# Mutating a minibinder against a Planctomycetaceae HPt domain-containing protein

The target was an HPt domain-containing protein from Planctomycetaceae.

Target sequence: MTILVNSNASNDVSSLVKSIYADEADFQELLEYFVSALPERRMQLLAGMEEGDLFTLKSVAHQLKGAGGGYGYPGLTERAQQLEMACRAEKHAEIPGTLKNLVSYIDQICR

Starting binder sequence: MEEAKKEAIRKLKEFREKLQSSDIKELKEAYDKLVVVIDEYKKKGGDSPIIKPFADLIEDFKYLIEELEKQ

Here is the predicted structure of the unmutated complex.
């Protein structure tokens, strides 16, 4: 409630990270629907971290790792793989950093 | 082929929403339907850009089902 200003308007005009397929007209609608689903994935990641739910973190990371290639976001795949690996190996010290890197990258896609 | 692309996007969204389920039976039913859907797209154009996203969804369903069955 205390933040009603659209403070990110000037930075939200365009994505900071573009799909490698961004100039493919035939792919545009598919990209829009993929990007529209990322806020929910972001929310799942943050909730999973708060709850200590490694199953959710691992599952969402696995899904994003797979989707990155298909939608032309290799950086998404890379960051999702790092989070998934940290969760599978139970490297608890690495999970917050890998999660932050993935979420930050999602934010750069979504704005 | 704008209408086919719109339908594919709608189906991708529909199946992606079903990934939120914790019900193994529901997930398996969605997986079975998804296999049929991707086979239809492969018959029409095996090199279509939409094949990869559907294949990724199939892998996501398989992964989730397997992980839930281990719990």
């Amino acid at each position: 409630m205390t933040i009603l200003v659209n403070s990110n308007a000037s930075n939200d005009v365009s994505s900071l990270v573009k799909s490698i397929y961004a100039d493919e007209a035939d792919f545009q609608e598919l990209l829009e629907y993929f990007v529209s689903a990322l806020p929910e994935r972001r929310m799942q990641l943050l909730a999973g971290m708060e709850e200590g739910d490694l199953f959710t973190l691992k599952s969402v990371a696995h899904q994003l790792k797979g989707a990155g290639g298909g939608y032309g976001y290799p950086g998404l795949t890379e960051r999702a793989q790092q989070l998934e690996m940290a969760c599978r190996a139970e490297k608890h010290a690495e999970i917050p950093g890998t999660l932050k890197n993935l979420v930050s990258y999602i934010d750069q896609i979504c704005r | 082929m704008e209408e086919a692309k719109k339908e594919a996007i709608r189906k991708l969204k529909e199946f992606r929403e079903k990934l939120q389920s914790s019900d193994i039976k529901e997930l398996k039913e969605a997986y079975d339907k998804l296999v049929v859907v991707i086979d239809e797209y492969k018959k029409k154009g095996g090199d279509s850009p939409i094949i990869k996203p559907f294949a990724d969804l199939i892998e996501d369903f398989k992964y989730l089902i397997e992980e839930l069955e281990k719990q």

All structures and binding outcomes described here were predicted by computation, and none was measured.

## Candidate 1: p.Tyr63Phe

The mutation p.Tyr63Phe was predicted to be a wash, so the starting design remained the baseline. Tyr63, on the binder's third helix, lay against the target's Ser59 and His62. Phenylalanine kept both contacts and added one with the target's Lys58. Since only the hydroxyl was removed, the ring seemed to be the useful part of this side chain.

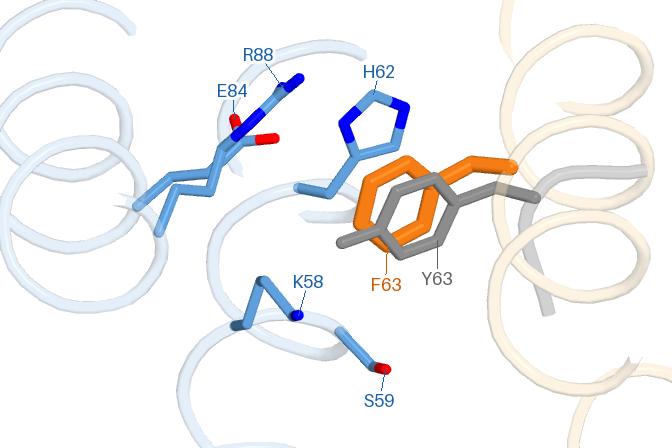
The site of p.Tyr63Phe, with the old side chain in gray, the new one in orange and target residues, including Lys58, Ser59 and His62, in blue. Dashes in these pictures mark polar contacts in a single prediction; the text goes by what most predictions agree on, which may be fewer bonds.

## Candidate 2: p.Gln20Arg and p.Gln71Leu

After p.Gln20Arg and p.Gln71Leu, the binder was expected to hold the target about as tightly as the baseline did. On the first helix, Arg20 exchanged a hydrogen bond to the target's Gln44 for a salt bridge to its Glu40. At the binder's C-terminus, Leu71 rested on the target's Phe55, as glutamine had. Both looked like even trades, although neither was tested alone, and neither was kept.

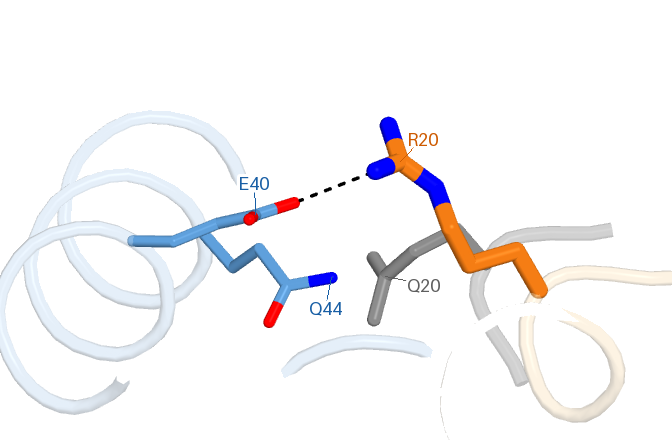
The binder's p.Gln20Arg beside the target's Glu40 and Gln44.

## Candidate 3: p.Glu2Asn

For p.Glu2Asn, the prediction was a probably neutral change. Glu2, in the binder's N-terminal loop, sat near the target's Glu29, like charge against like. Asparagine removed that pairing and made no lasting contact of its own. Repulsion at a chain end may cost little because the residue can move away. The baseline was unchanged.

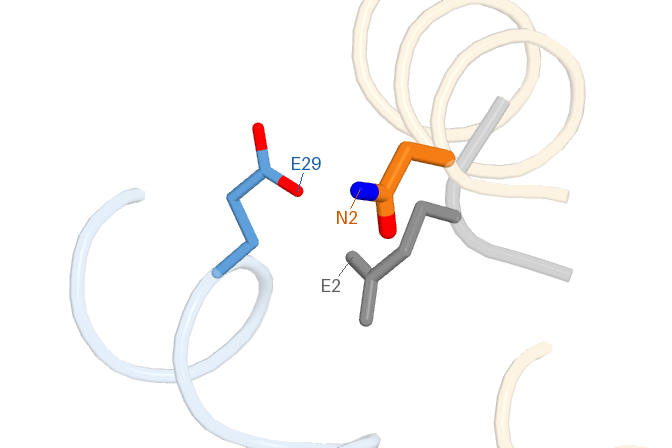
The binder's p.Glu2Asn, shown with the target's Glu29.

## Candidate 4: p.Tyr63Val

The modeling suggested that p.Tyr63Val loosened binding relative to the baseline, and it was dropped. The binder could no longer be placed on the target with confidence, so there were no new contacts to read. A short, beta-branched valine plausibly could not cover the target's Ser59 and His62 as the rings of tyrosine and phenylalanine had.

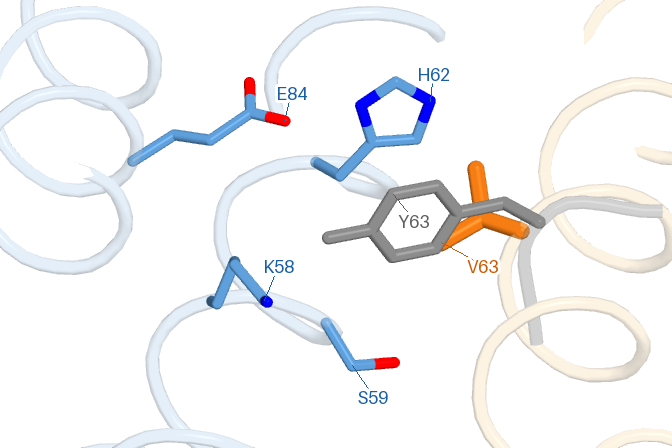
The site of p.Tyr63Val, with the target's Lys58, Ser59, His62 and Glu84.

## Candidate 5: p.Glu67His

The mutation p.Glu67His was a likely setback for predicted binding and was not kept. Glu67, a turn beyond Tyr63 on the binder's third helix, leaned on the target's Phe55 and formed a salt bridge with its Lys58. The histidine variant gave no reliable model of the complex. Histidine cannot supply a negative charge, so loss of the salt bridge was a reasonable suspect.

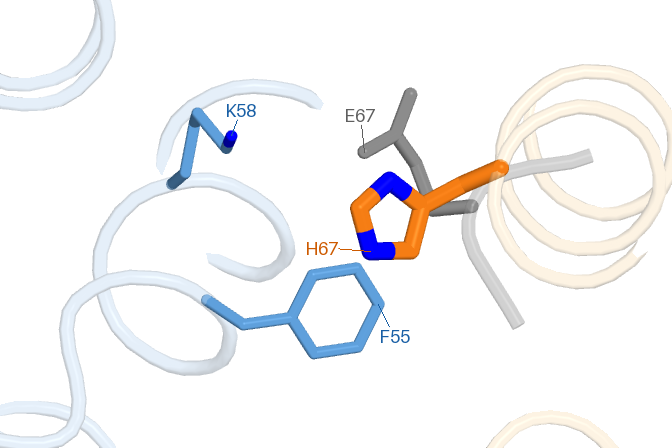
The binder's p.Glu67His, drawn with the target's Phe55 and Lys58.

## Candidate 6: p.Lys13Glu

With p.Lys13Glu, the binder's computed grip was about the same as the baseline's. Lys13, on the first helix, packed against the target's Tyr33, and glutamate did likewise. Elsewhere, the binder's Glu2 no longer sat close to the target's Glu29. Tolerance of a charge reversal suggested that the packing relied on the methylene groups both side chains share. Lys13 stayed.

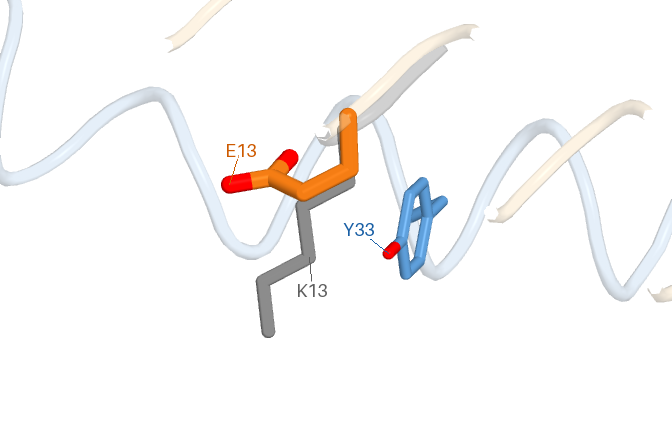
The binder's p.Lys13Glu next to the target's Tyr33.

## Candidate 7: p.Leu34Ala and p.Pro49Leu

The computed verdict on p.Leu34Ala with p.Pro49Leu was a probably better binder, and this became the baseline. Position 34, on the second helix, had no stable contact with the target before or after. Pro49, at the start of the third helix, had touched the target's Phe27, whereas leucine also reached its Tyr21 and Glu24.

Contacts along the binder's first helix shifted too. Lys13 gained a salt bridge to the target's Glu29, and Glu17 a hydrogen bond to the target's Tyr33, while the binder's Ile9 left that tyrosine and its Glu2 was no longer near that glutamate. Fuller hydrophobic coverage of the aromatic patch by Leu49 was an attractive explanation, but the mutations arrived together and the credit could not be assigned.

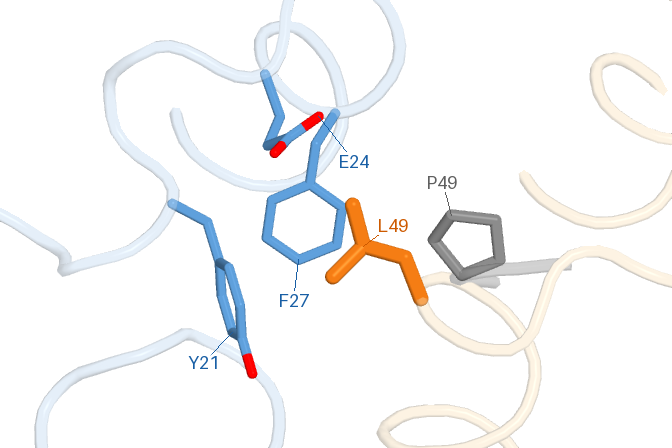
The binder's p.Pro49Leu among the target's Tyr21, Glu24 and Phe27.

## Candidate 8: p.Glu59Asp

The modeled complex indicated that p.Glu59Asp tightened binding over the baseline, and it was carried forward. Glu59, midway along the third helix, had only grazed the target's His62, but aspartate made a hydrogen bond to it. The shorter side chain probably held its carboxylate at a better distance from the imidazole, with less flexibility to lose on binding.

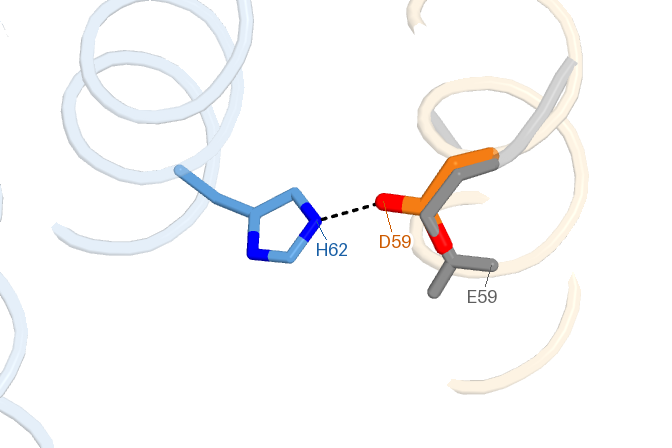
The binder's p.Glu59Asp beside the target's His62.

## Candidate 9: p.Pro53Ile

By prediction, p.Pro53Ile was likely a wash. Pro53, on the third helix, sat against the target's Phe27 and Tyr71. Isoleucine preserved these contacts and reached the target's Gly70, while the binder's Leu49 lost touch with the target's Glu24. The gain and loss may have offset each other, and either nonpolar residue appeared acceptable here. The baseline kept proline.

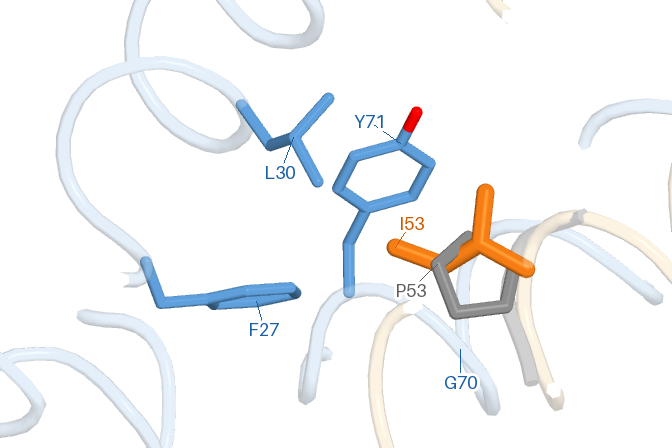
The site of p.Pro53Ile, with the target's Phe27, Leu30, Gly70 and Tyr71.

## Candidate 10: p.Leu12Glu

After p.Leu12Glu, the modeled binder held on about as firmly as the baseline, which stayed as it was. Leu12, on the first helix, contacted the target's Leu30. Glutamate retained that contact and added a hydrogen bond to the target's Tyr71. The binder's Pro53 also picked up the target's Gly70, while the binder's Tyr63 lost the target's Ser59. The new bond may only have repaid the cost of putting a charge beside a hydrophobic surface.

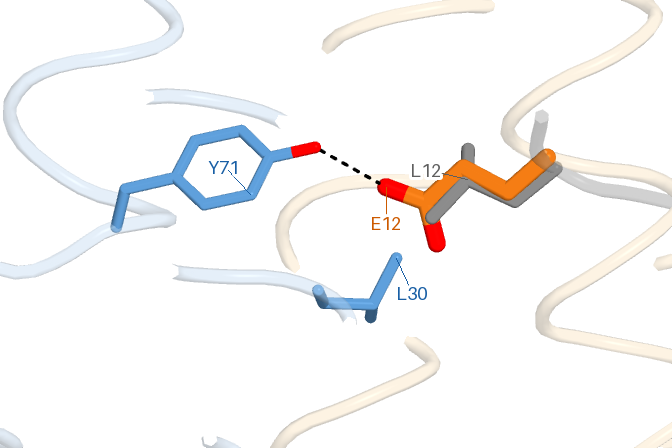
The binder's p.Leu12Glu near the target's Leu30 and Tyr71.

## Candidate 11: p.Tyr63Phe

Tried on the current baseline, p.Tyr63Phe was computed to be a probable improvement and was adopted. As before, phenylalanine added the target's Lys58 to the contacts with its Ser59 and His62. Elsewhere, the binder's Pro53 met the target's Gly70, and the binder's Leu19 left the target's Gln63.

The same mutation had been neutral in candidate 1, so its value apparently depended on the mutations acquired since. Asp59, a helical turn away on the binder and bonded to the same histidine, was one possible influence, but the local contacts did not explain the difference.

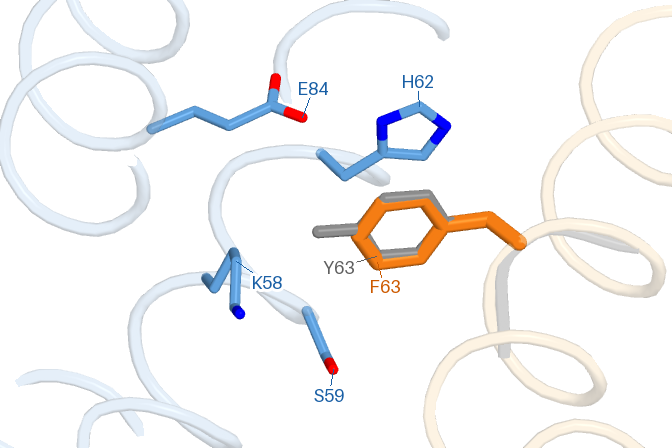
The binder's p.Tyr63Phe against the target's Lys58, Ser59 and His62, with its Glu84 also drawn.

## Candidate 12: p.Leu49Ile

The model suggested that p.Leu49Ile greatly weakened binding compared with the baseline, so leucine stayed. Isoleucine still touched the target's Glu24 and Phe27 but missed its Tyr21. The binder's Ile50 and Pro53 also lost the target's Phe27 and Gly70, respectively. New packing of the binder's Ile9 on the target's Leu30, and of its Glu67 on the target's Lys58, evidently did not compensate. Branching closer to the backbone probably shortened the reach and disturbed how this end of the helix was seated.

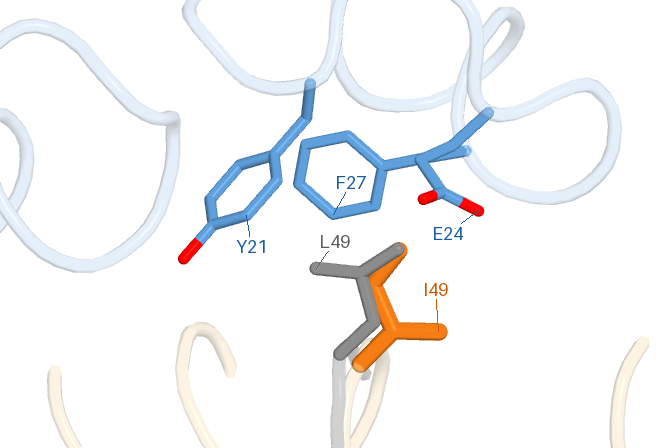
The site of p.Leu49Ile, with the target's Tyr21, Glu24 and Phe27.

## Candidate 13: p.Glu67Asp

The mutation p.Glu67Asp was predicted to be a major setback and was discarded. Aspartate remained against the target's Phe55, but the salt bridge to its Lys58 disappeared. Taken with the histidine variant, this implied that position 67 needed both a negative charge and enough length to deliver it. The same shortening had helped at position 59, where the geometry was different.

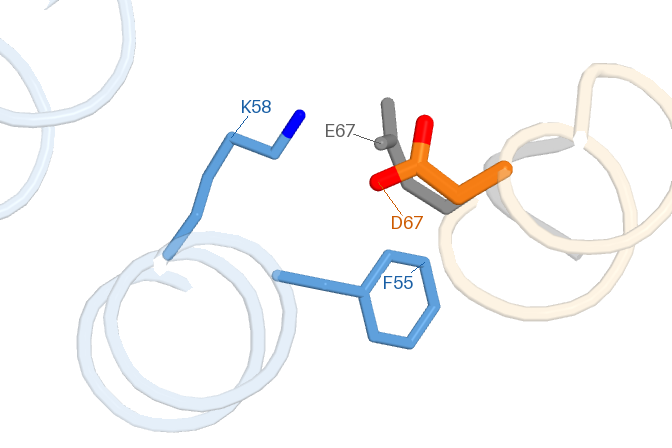
The binder's p.Glu67Asp alongside the target's Phe55 and Lys58.

## Candidate 14: p.Leu12Phe

Following p.Leu12Phe, predicted binding was about as tight as the baseline's, and the mutation was not retained. The ring kept leucine's contact with the target's Leu30 and extended to its Tyr33. The binder's Ile9 gained the target's Glu29, but the binder's Arg16 came near the like-charged target Arg41, and the binder's Ile50 lost the target's Phe27. With aliphatic, acidic and aromatic residues faring alike, position 12 appeared permissive.

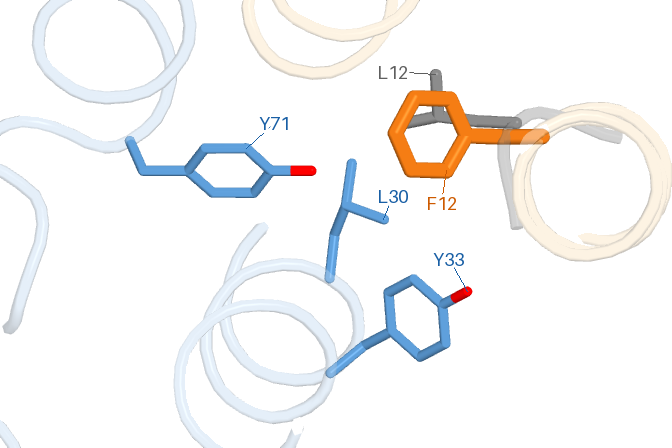
The binder's p.Leu12Phe, shown with the target's Leu30, Tyr33 and Tyr71.

## Candidate 15: p.Gln20Glu and p.Phe63Glu

For p.Gln20Glu with p.Phe63Glu, the prediction pointed to a far worse binder, and both were dropped. In the baseline, Gln20 only brushed the target's Glu40, Arg41 and Gln44, while Phe63 covered its Lys58, Ser59 and His62. No trustworthy arrangement emerged for the mutant complex. Losing the ring at position 63 would fit the earlier valine result, though the effect of Glu20 could not be separated out.

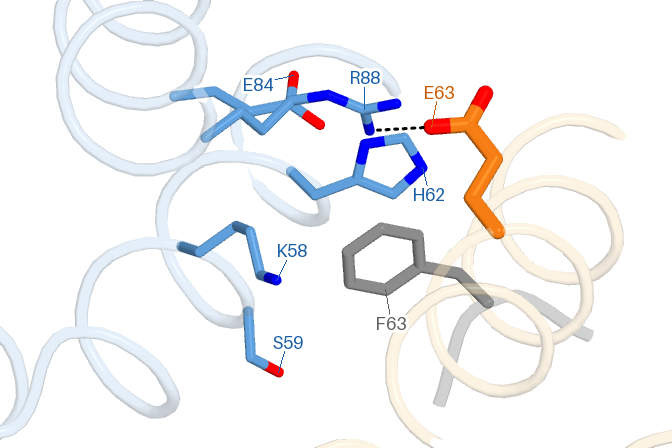
The site of p.Phe63Glu, with the target's Lys58, Ser59, His62, Glu84 and Arg88.

## Candidate 16: p.Gln20Glu and p.Leu49Tyr

In the modeled complex, p.Gln20Glu with p.Leu49Tyr loosened binding sharply against the baseline, and neither was kept. Glu20 replaced glutamine's glancing contacts with a salt bridge to the target's Arg41, but also lay near the target's negatively charged Glu40. Tyr49 touched the target's Phe27 while giving up its Tyr21 and Glu24. The binder's Ile50 and Pro53 both came off that phenylalanine, and Pro53 also left the target's Gly70.

A bulky, rigid ring may have fitted poorly where leucine had nestled. That would echo the loss of the target's Tyr21 in candidate 12, but Glu20 was present in both of the latest setbacks and could not be cleared.

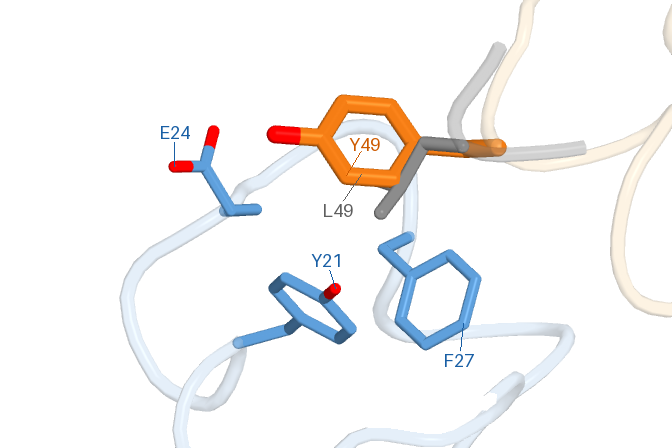
The binder's p.Leu49Tyr, drawn with the target's Tyr21, Glu24 and Phe27.

## Candidate 17: p.Asp56Val

The mutation p.Asp56Val was a likely improvement in predicted binding and joined the baseline. Both side chains, on the third helix, lay over the target's Gly66. Glycine leaves a shallow patch on a helix, and covering it with valine probably avoided the cost of stripping water from a carboxylate.

Changes elsewhere were mixed. The binder's Ile9 gained the target's Glu29 and Leu30, the binder's Asp47 approached the like-charged target Asp26, and the binder's Ile50 and Pro53 lost the target's Phe27 and Gly70, respectively. The contacts alone did not settle the reason for the gain.

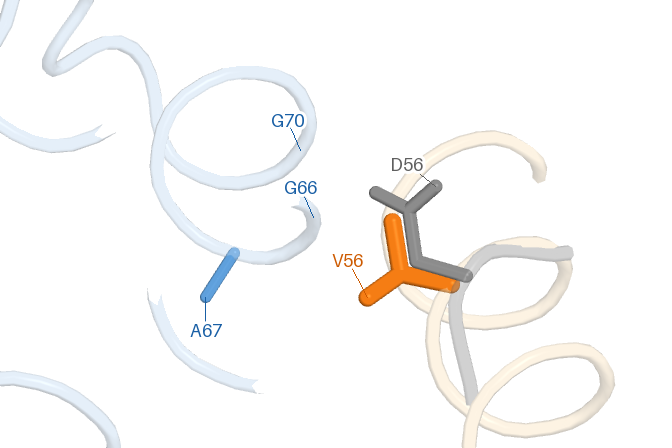
The binder's p.Asp56Val with the target's Gly66, Ala67 and Gly70.

## The final design

Candidate 17 was the best overall, carrying p.Leu34Ala, p.Pro49Leu, p.Asp56Val, p.Glu59Asp and p.Tyr63Phe. It was predicted to bind far better than the starting design, and its interface was modeled with confidence.

Final binder sequence: MEEAKKEAIRKLKEFREKLQSSDIKELKEAYDKAVVVIDEYKKKGGDSLIIKPFAVLIDDFKFLIEELEKQ

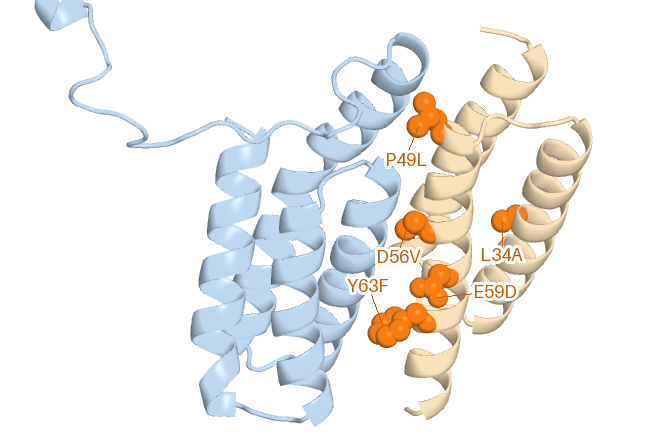
The whole final complex, with the target in pale blue, the binder in pale orange and the side chains that differ from the start as orange spheres.

## What this target wanted from a binder

The predictions favored an interface carried mainly by the binder's third helix, with nonpolar residues toward its start. Leucine suited position 49, spanning the target's Tyr21, Glu24 and Phe27. Proline or isoleucine served at 53, against the target's Phe27 and Tyr71, and valine was preferred to aspartate at 56, over the target's Gly66. Farther along, they favored a short acid at 59 for the target's His62, an aromatic ring at 63, preferably phenylalanine in the later background, and glutamate at 67 to reach the target's Lys58. The binder's Leu64 and Leu68 rested on the target's Phe55 but were never varied.

The binder's first helix supplied salt bridges from Lys5 and Lys13 to the target's Asp26 and Glu29, and packing from Ile9 and Leu12 onto the target's Leu30. The substitutions tried at binder positions 2, 12 and 13 made little predicted difference. The changes to avoid, on these predictions, were shortening or neutralizing Glu67, removing the ring at 63, and replacing Leu49 with isoleucine or, less certainly, tyrosine. At positions 49 and 67, even a conservative substitution carried a large predicted cost.